Scientist: The target is a bacterial NIF system FeS cluster assembly protein with a NifU C-terminal domain.

Target sequence: MKEQVLAALEKVRPSLQADGGDIELVSVEADGVVKVRLRGACGSCPMSTMTLKMGVEKILKQEVPGVKEVVAVA

Starting binder: SNERLIRRYRDLLPEEDQEDFEADARNQVRLLEDDGITDITDDDIDEAEDALEEYLEEHVDDEDEIARWRRMFRVFKHFFRRLLRRLRRRRQ

Modelled complex:
Amino acid sequence: MKEQVLAALEKVRPSLQADGGDIELVSVEADGVVKVRLRGACGSCPMSTMTLKMGVEKILKQEVPGVKEVVAVA
Amino acid sequence: SNERLIRRYRDLLPEEDQEDFEADARNQVRLLEDDGITDITDDDIDEAEDALEEYLEEHVDDEDEIARWRRMFRVFKHFFRRLLRRLRRRRQ
Repeated sequence: MKEQVLAALEKVRPSLQADGGDIELVSVEADGVVKVRLRGACGSCPMSTMTLKMGVEKILKQEVPGVKEVVAVA
Repeated sequence: SNERLIRRYRDLLPEEDQEDFEADARNQVRLLEDDGITDITDDDIDEAEDALEEYLEEHVDDEDEIARWRRMFRVFKHFFRRLLRRLRRRRQ
């Protein structure tokens, strides 16, 4: 699962980097929760929750079976 | 065009918020068009709104800033639903 998650995250990184942001994988939990850290312009902005839930989470769920949720950690 | 749509909804916001809105809107357009997202539902939007409210409760103390982000998100929801309708029409 972790290798697939990393591959999927690499697909979205260019879109995030275009706006001055980035994303870092923190952990892939056994229950399907993926923890990430948003960097740069995305890291501390409340609107990053839209990017996470409507962008990153959707792509991970579409491409990686077993992913249940994506959450941002500080 | 997507840029014209972004500007239309941007103009609903105070000038000080417009740059942030445009950046977020362009990012979401890229994610939808370039990165292969195929299905965004009203539940996904509700989850994003719940996550925003949770973030605001935990990390933002200034009520004026909280109101600012809620307003921006509300405008963004209308923009996003319009964007999805345009993309679905083009894919059909």

Colleague: All structures and binding effects here are computed, not measured.

Scientist: Would changing the binder's asparagine 27 to threonine, in helix 2, hurt its predicted grip?

Colleague: No, it should improve it, and this design becomes the reference. Asn27 rests against the target's Asp19 and hydrogen bonds to its Thr51. Thr27 instead bonds to Asp19, while the binder's Gln28 gains a bond to the target's Met50 backbone. A short hydroxyl side chain may suit the neighboring carboxylate.

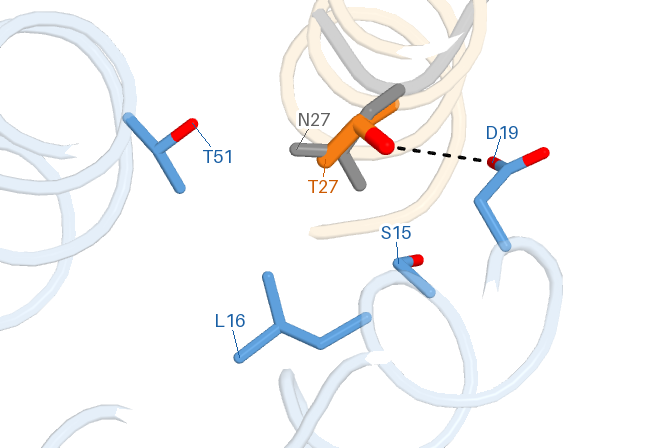
Asparagine 27 to threonine near the target's Asp19 and Thr51, with the old side chain gray, the new one orange and target residues blue. Dashes in these pictures mark polar contacts in a single prediction; the text follows the consensus of the predictions, so the two can differ.

Scientist: Does glutamine 28 to threonine, next door, make a stronger or weaker candidate?

Colleague: Weaker, by prediction, so Gln28 stays. Threonine trades the bond to the target's Met50 backbone for one to Thr51, and the binder's loop after helix 2 loses backbone bonds to the target's Gln62. This position may need a longer reach.

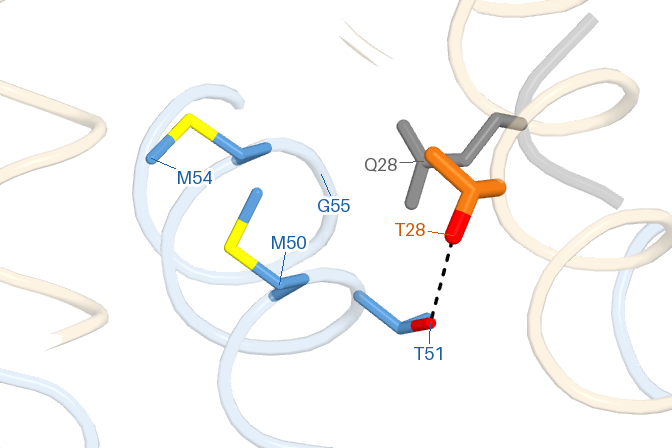
Glutamine 28 to threonine beside the target's Met50 and Thr51.

Scientist: Is predicted binding preserved with threonine 38 to valine in that loop, plus isoleucine 45 to phenylalanine in helix 3?

Colleague: No, it's reduced, and the reference stands. Thr38 bonds to the target's Gln62 through both backbone and side chain, whereas valine, lacking the hydroxyl, only grazes it. Phe45 meets the target's Met54 as isoleucine does. Either replacement could be responsible.

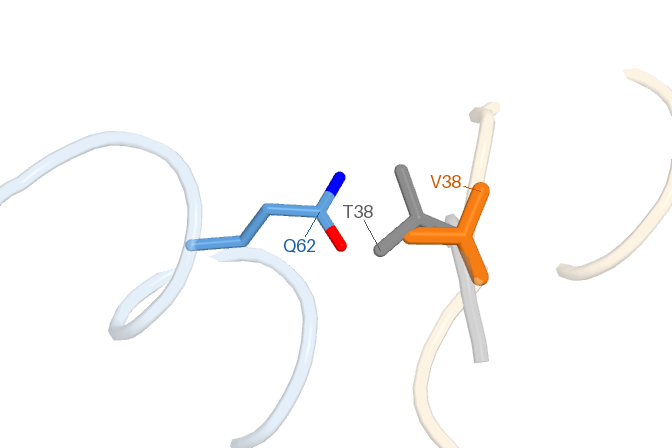
Threonine 38 to valine beside the target's Gln62.

Scientist: Would glutamine 28 to histidine with arginine 30 to aspartate, both in helix 2, hurt?

Colleague: Yes, modelled binding weakens, so neither is kept. His28 still bonds to the target's Met50 backbone and also engages Thr51. But Arg30's salt bridge to the target's Asp19 gives way to neighboring negative charges, and its contact with Ala18 disappears. Repulsion is a plausible cause, though this pair doesn't isolate it.

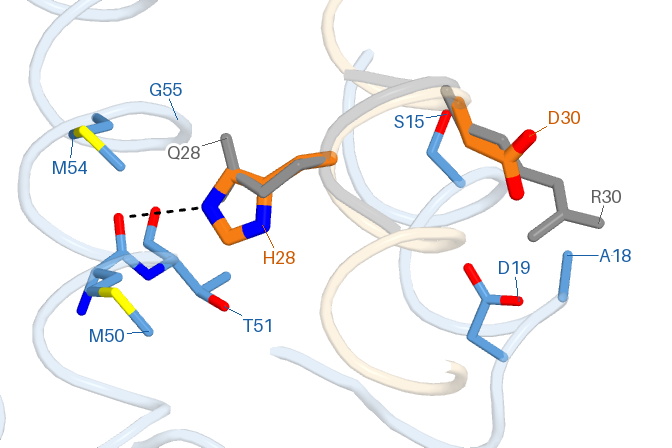
Glutamine 28 to histidine and arginine 30 to aspartate, with the target's Asp19, Met50 and Thr51.

Scientist: Stronger or weaker with glycine 36 to asparagine and isoleucine 40 to tyrosine, both in the loop?

Colleague: Weaker, the prediction suggests, and the reference is unchanged. Position 36 keeps its backbone bond to the target's Gln62. Tyr40 retains contact with the target's Met54 and Lys58, adding a bond to the Met54 backbone. However, the binder's Asp35 lets go of the target's Val12 and Ser15, so the extra bulk may shift the loop and its surroundings.

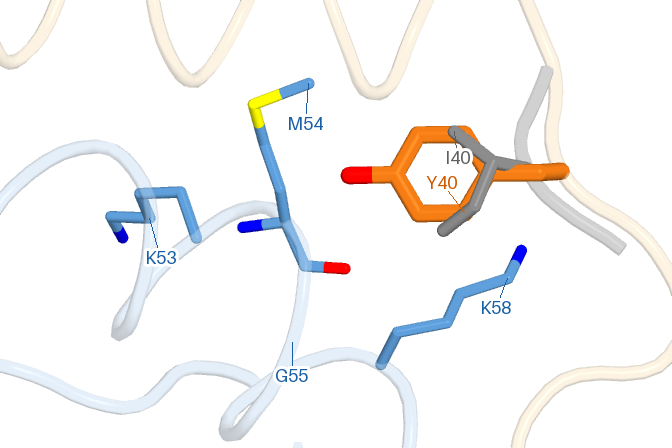
Isoleucine 40 to tyrosine near the target's Met54 and Lys58.

Scientist: Does binding survive isoleucine 37 to lysine in the loop, with methionine 72 to tyrosine in helix 4?

Colleague: It's predicted to fall, so both are dropped. Ile37 nestles against the target's Gly55, Lys58 and Ile59, while lysine leaves that patch and just brushes Gln62. Tyr72 keeps methionine's contact with the target's Met47. Losing the nonpolar fit at 37 seems the likelier problem.

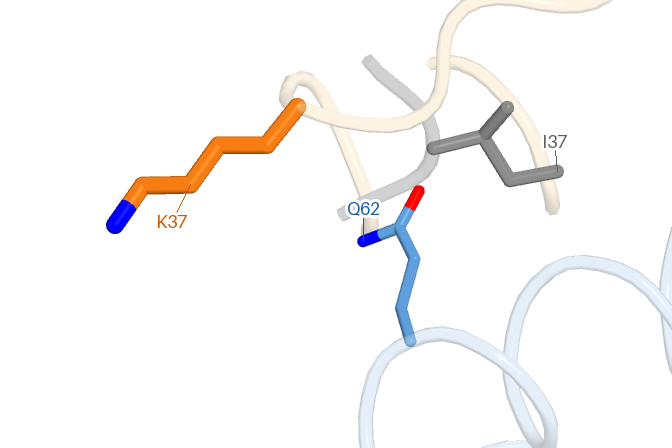
Isoleucine 37 to lysine near the target's Gln62, with the old binder overlaid on the new pose.

Scientist: Would arginine 30 to phenylalanine and aspartate 35 to glutamate, in helix 2, harm the grip?

Colleague: Yes, the expected grip is weaker, and neither carries forward. Phe30 still touches the target's Ser15 but loses Ala18 and the Asp19 salt bridge. Glu35 gives up the target's Val12 and the hydrogen bond to Ser15, reaching Ile59 and approaching the like-charged Glu63. Both could cost something.

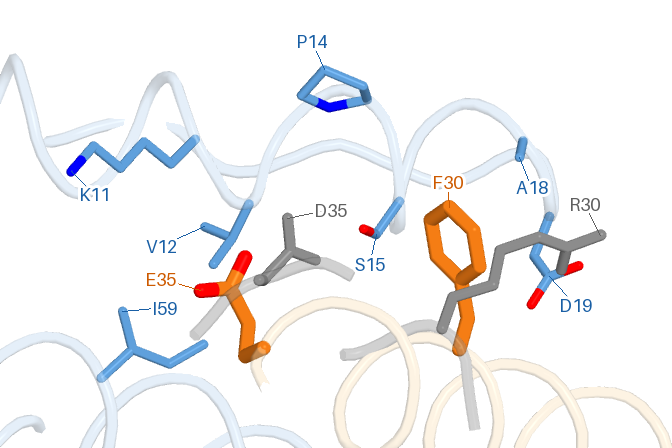
Aspartate 35 to glutamate and arginine 30 to phenylalanine, with the target's Val12, Ser15, Asp19 and Ile59.

Scientist: What kind of candidate comes from arginine 30 to glutamate, with leucine 52 to glutamine in helix 3?

Colleague: A weaker one, as modelled, so the reference holds. Glu30 contacts the target's Ser15 and bonds to it through the backbone, but cannot salt-bridge to Asp19. Gln52 stays against the target's Pro46, putting a polar group by a nonpolar ring. Each design lacking Arg30 has fared worse, though always with another replacement present.

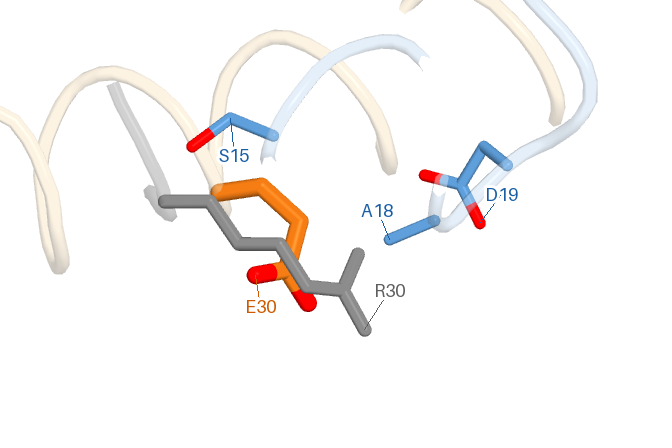
Arginine 30 to glutamate near the target's Ser15, Ala18 and Asp19.

Scientist: Is binding preserved with aspartate 24 to threonine in helix 2 and phenylalanine 73 to glutamate in helix 4?

Colleague: Preserved and improved, by prediction, making this the reference. Position 24 still meets the target's Met47, and position 73 its Met50. The binder's Gln28 moves its backbone partner from the target's Met50 to Met54, and Thr27 gains the target's Leu16. Uncharged threonine may suit Met47 better, but the contacts don't explain why glutamate is accepted, and credit can't be divided.

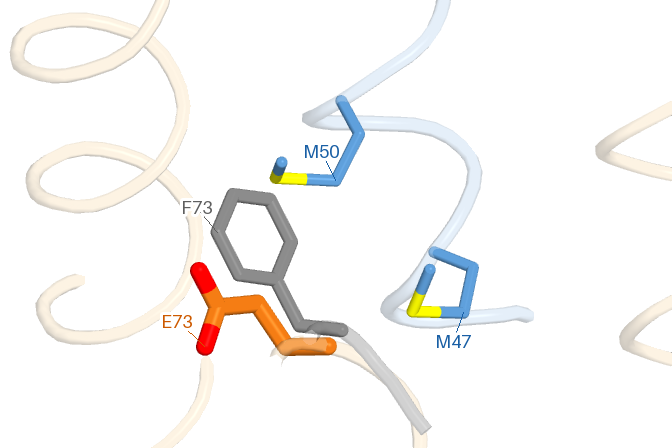
Phenylalanine 73 to glutamate beside the target's Met47 and Met50.

Scientist: Would isoleucine 37 to valine in the loop, plus phenylalanine 80 to leucine in helix 4, hurt?

Colleague: No, predicted binding improves, and both enter the reference. Val37 covers the same target residues, Gly55, Lys58 and Ile59, and Leu80 remains against the target's Met54. Smaller nonpolar groups may fit more comfortably, but with some contacts lost elsewhere, the gain has no clear explanation.

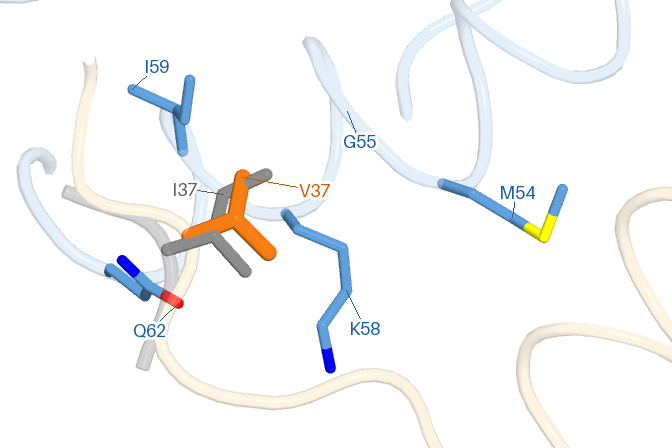
Isoleucine 37 to valine against the target's Gly55, Lys58 and Ile59.

Scientist: On this reference, is glutamine 28 to threonine with isoleucine 45 to phenylalanine stronger or weaker?

Colleague: Much weaker in the prediction, so both are discarded. Gln28 lies against the target's Met54 and bonds to its backbone, whereas Thr28 hardly reaches even Thr51. Phe45 still touches Met54, but the binder's Asp35 loses the target's Val12 and Ser15. Thr28 was unfavorable alone earlier, though it need not explain this whole drop.

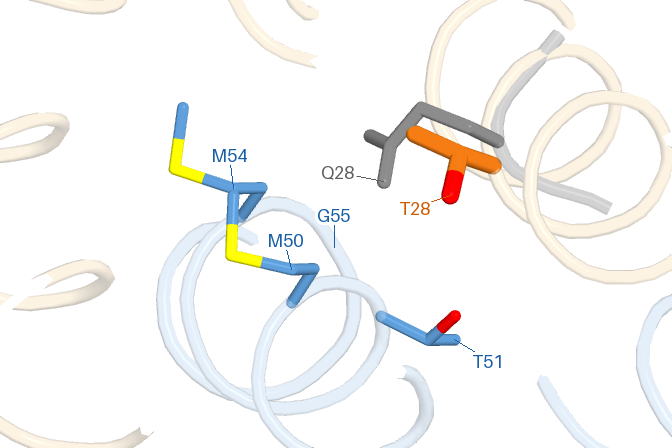
Glutamine 28 to threonine near the target's Thr51 and Met54.

Scientist: Does binding hold with methionine 72 to isoleucine, in helix 4?

Colleague: It holds and is expected to improve, so this becomes the reference. Both side chains touch the target's Met47, and the binder's Glu73 now does too. A compact, branched hydrophobic group may settle this helix better against the methionine.

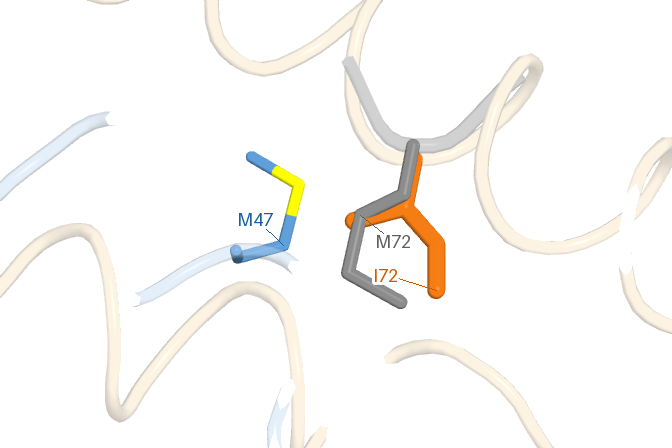
Methionine 72 to isoleucine beside the target's Met47.

Scientist: Would isoleucine 45 to phenylalanine hurt on its own?

Colleague: Yes, predicted binding weakens sharply, and Ile45 stays. The contact with the target's Met54 persists, but the binder's Gln28, Leu52 and Glu73 lose the target's Thr51, Met50 and Met47, respectively. The ring may be too bulky for the helices to sit properly. It could also have contributed to both earlier losses involving Phe45.

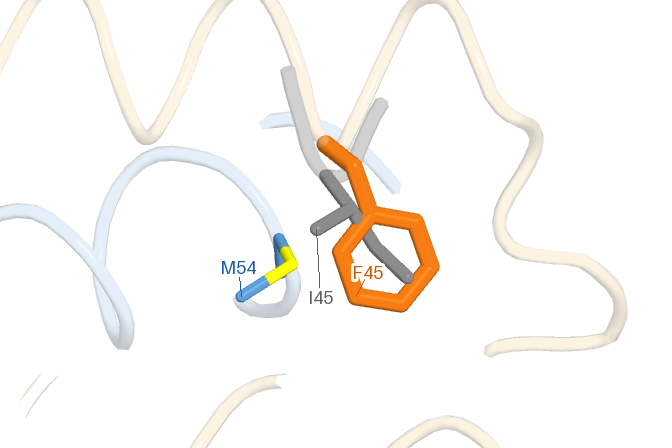
Isoleucine 45 to phenylalanine beside the target's Met54.

Scientist: Stronger or weaker with glutamine 28 to methionine and aspartate 35 to phenylalanine, in helix 2?

Colleague: Neither, the predictions are about equal, and the reference remains. Met28 keeps contact with the target's Thr51 and Met54 without the hydrogen bond. Phe35 loses the bond to the target's Ser15 but spreads across Lys11, Val12, Ile59 and Glu63, and its backbone bonds to Gln62. Broader packing may offset the lost polar contacts.

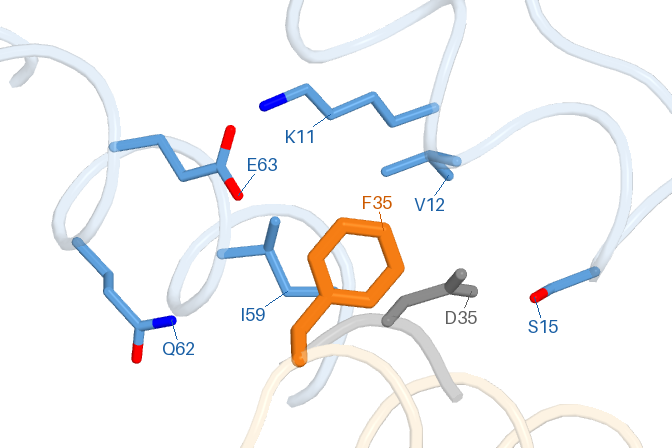
Aspartate 35 to phenylalanine among the target's Lys11, Val12, Ile59 and Glu63.

Scientist: Is binding preserved with leucine 52 to phenylalanine, in helix 3?

Colleague: Yes, predicted binding is essentially unchanged, so Leu52 stays. The ring keeps leucine's contacts with the target's Pro46 and Met50 and adds Met47. Elsewhere, the binder's Glu19 approaches the target's like-charged Asp19. This nonpolar patch seems to have room for a ring without rewarding it.

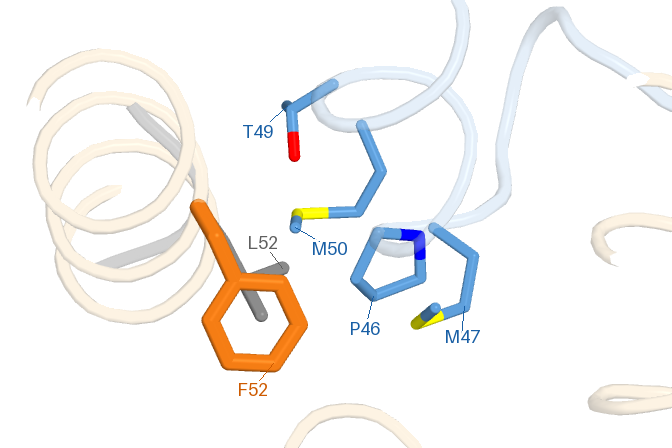
Leucine 52 to phenylalanine against the target's Pro46, Met47 and Met50.

Scientist: Would aspartate 35 to asparagine, at the end of helix 2, hurt the grip?

Colleague: Yes, the predicted loss is large, and Asp35 stays. Asparagine leaves the target's Val12 and Ser15 for Ile59 and a backbone bond to Gln62. The binder's Gly36 loses its own bond to Gln62, and Val37 loses the target's Gly55. Charge alone seems not to explain it, since Phe35 is tolerated alongside Met28. Asparagine may give up the Ser15 bond without supplying the ring's broad packing.

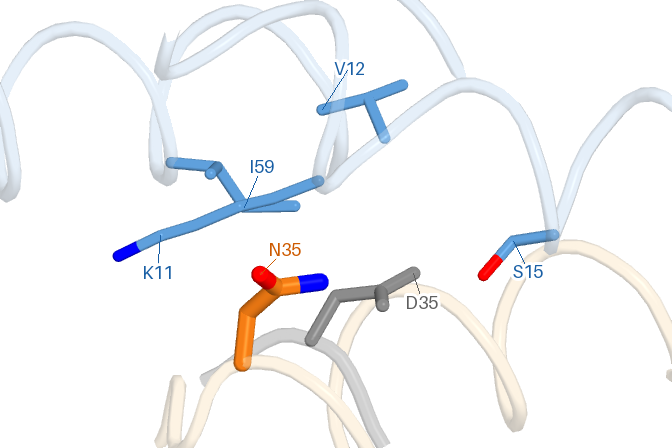
Aspartate 35 to asparagine near the target's Val12, Ser15 and Ile59.

Scientist: Which design is best overall?

Colleague: The reference carrying Thr24, Thr27, Val37, Ile72, Glu73 and Leu80. It is predicted to bind far better than the start, with a confidently modelled interface.

Final sequence: SNERLIRRYRDLLPEEDQEDFEATARTQVRLLEDDGVTDITDDDIDEAEDALEEYLEEHVDDEDEIARWRRIERVFKHFLRRLLRRLRRRRQ

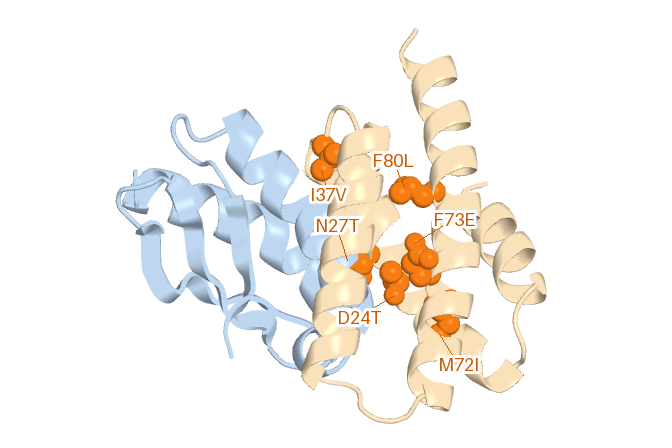
The final complex, with the target pale blue, the binder pale orange and side chains that differ from the start as orange spheres.

Scientist: What does this target want from a binder?

Colleague: The predictions favor moderately sized nonpolar side chains over the target's Pro46, Met47, Met50 and Met54, supplied by the binder's Ile45, Leu52, Ile72 and Leu80, with Trp69 and Phe76 alongside. The binder's Val37 fits the target's Gly55, Lys58 and Ile59 patch.

Around that core, they favor the binder's Arg30 pairing with the target's Asp19, Asp35 bonding to its Ser15, and Thr38 and the loop backbone holding its Gln62. Binder position 28 seems to need reach, and threonine suits position 27, although it has no direct contact in the final model.

Within the binder, they argue most clearly against phenylalanine at 45, asparagine at 35 and threonine at 28. On the less certain evidence of paired replacements, they also disfavor lysine at 37 and giving up Arg30.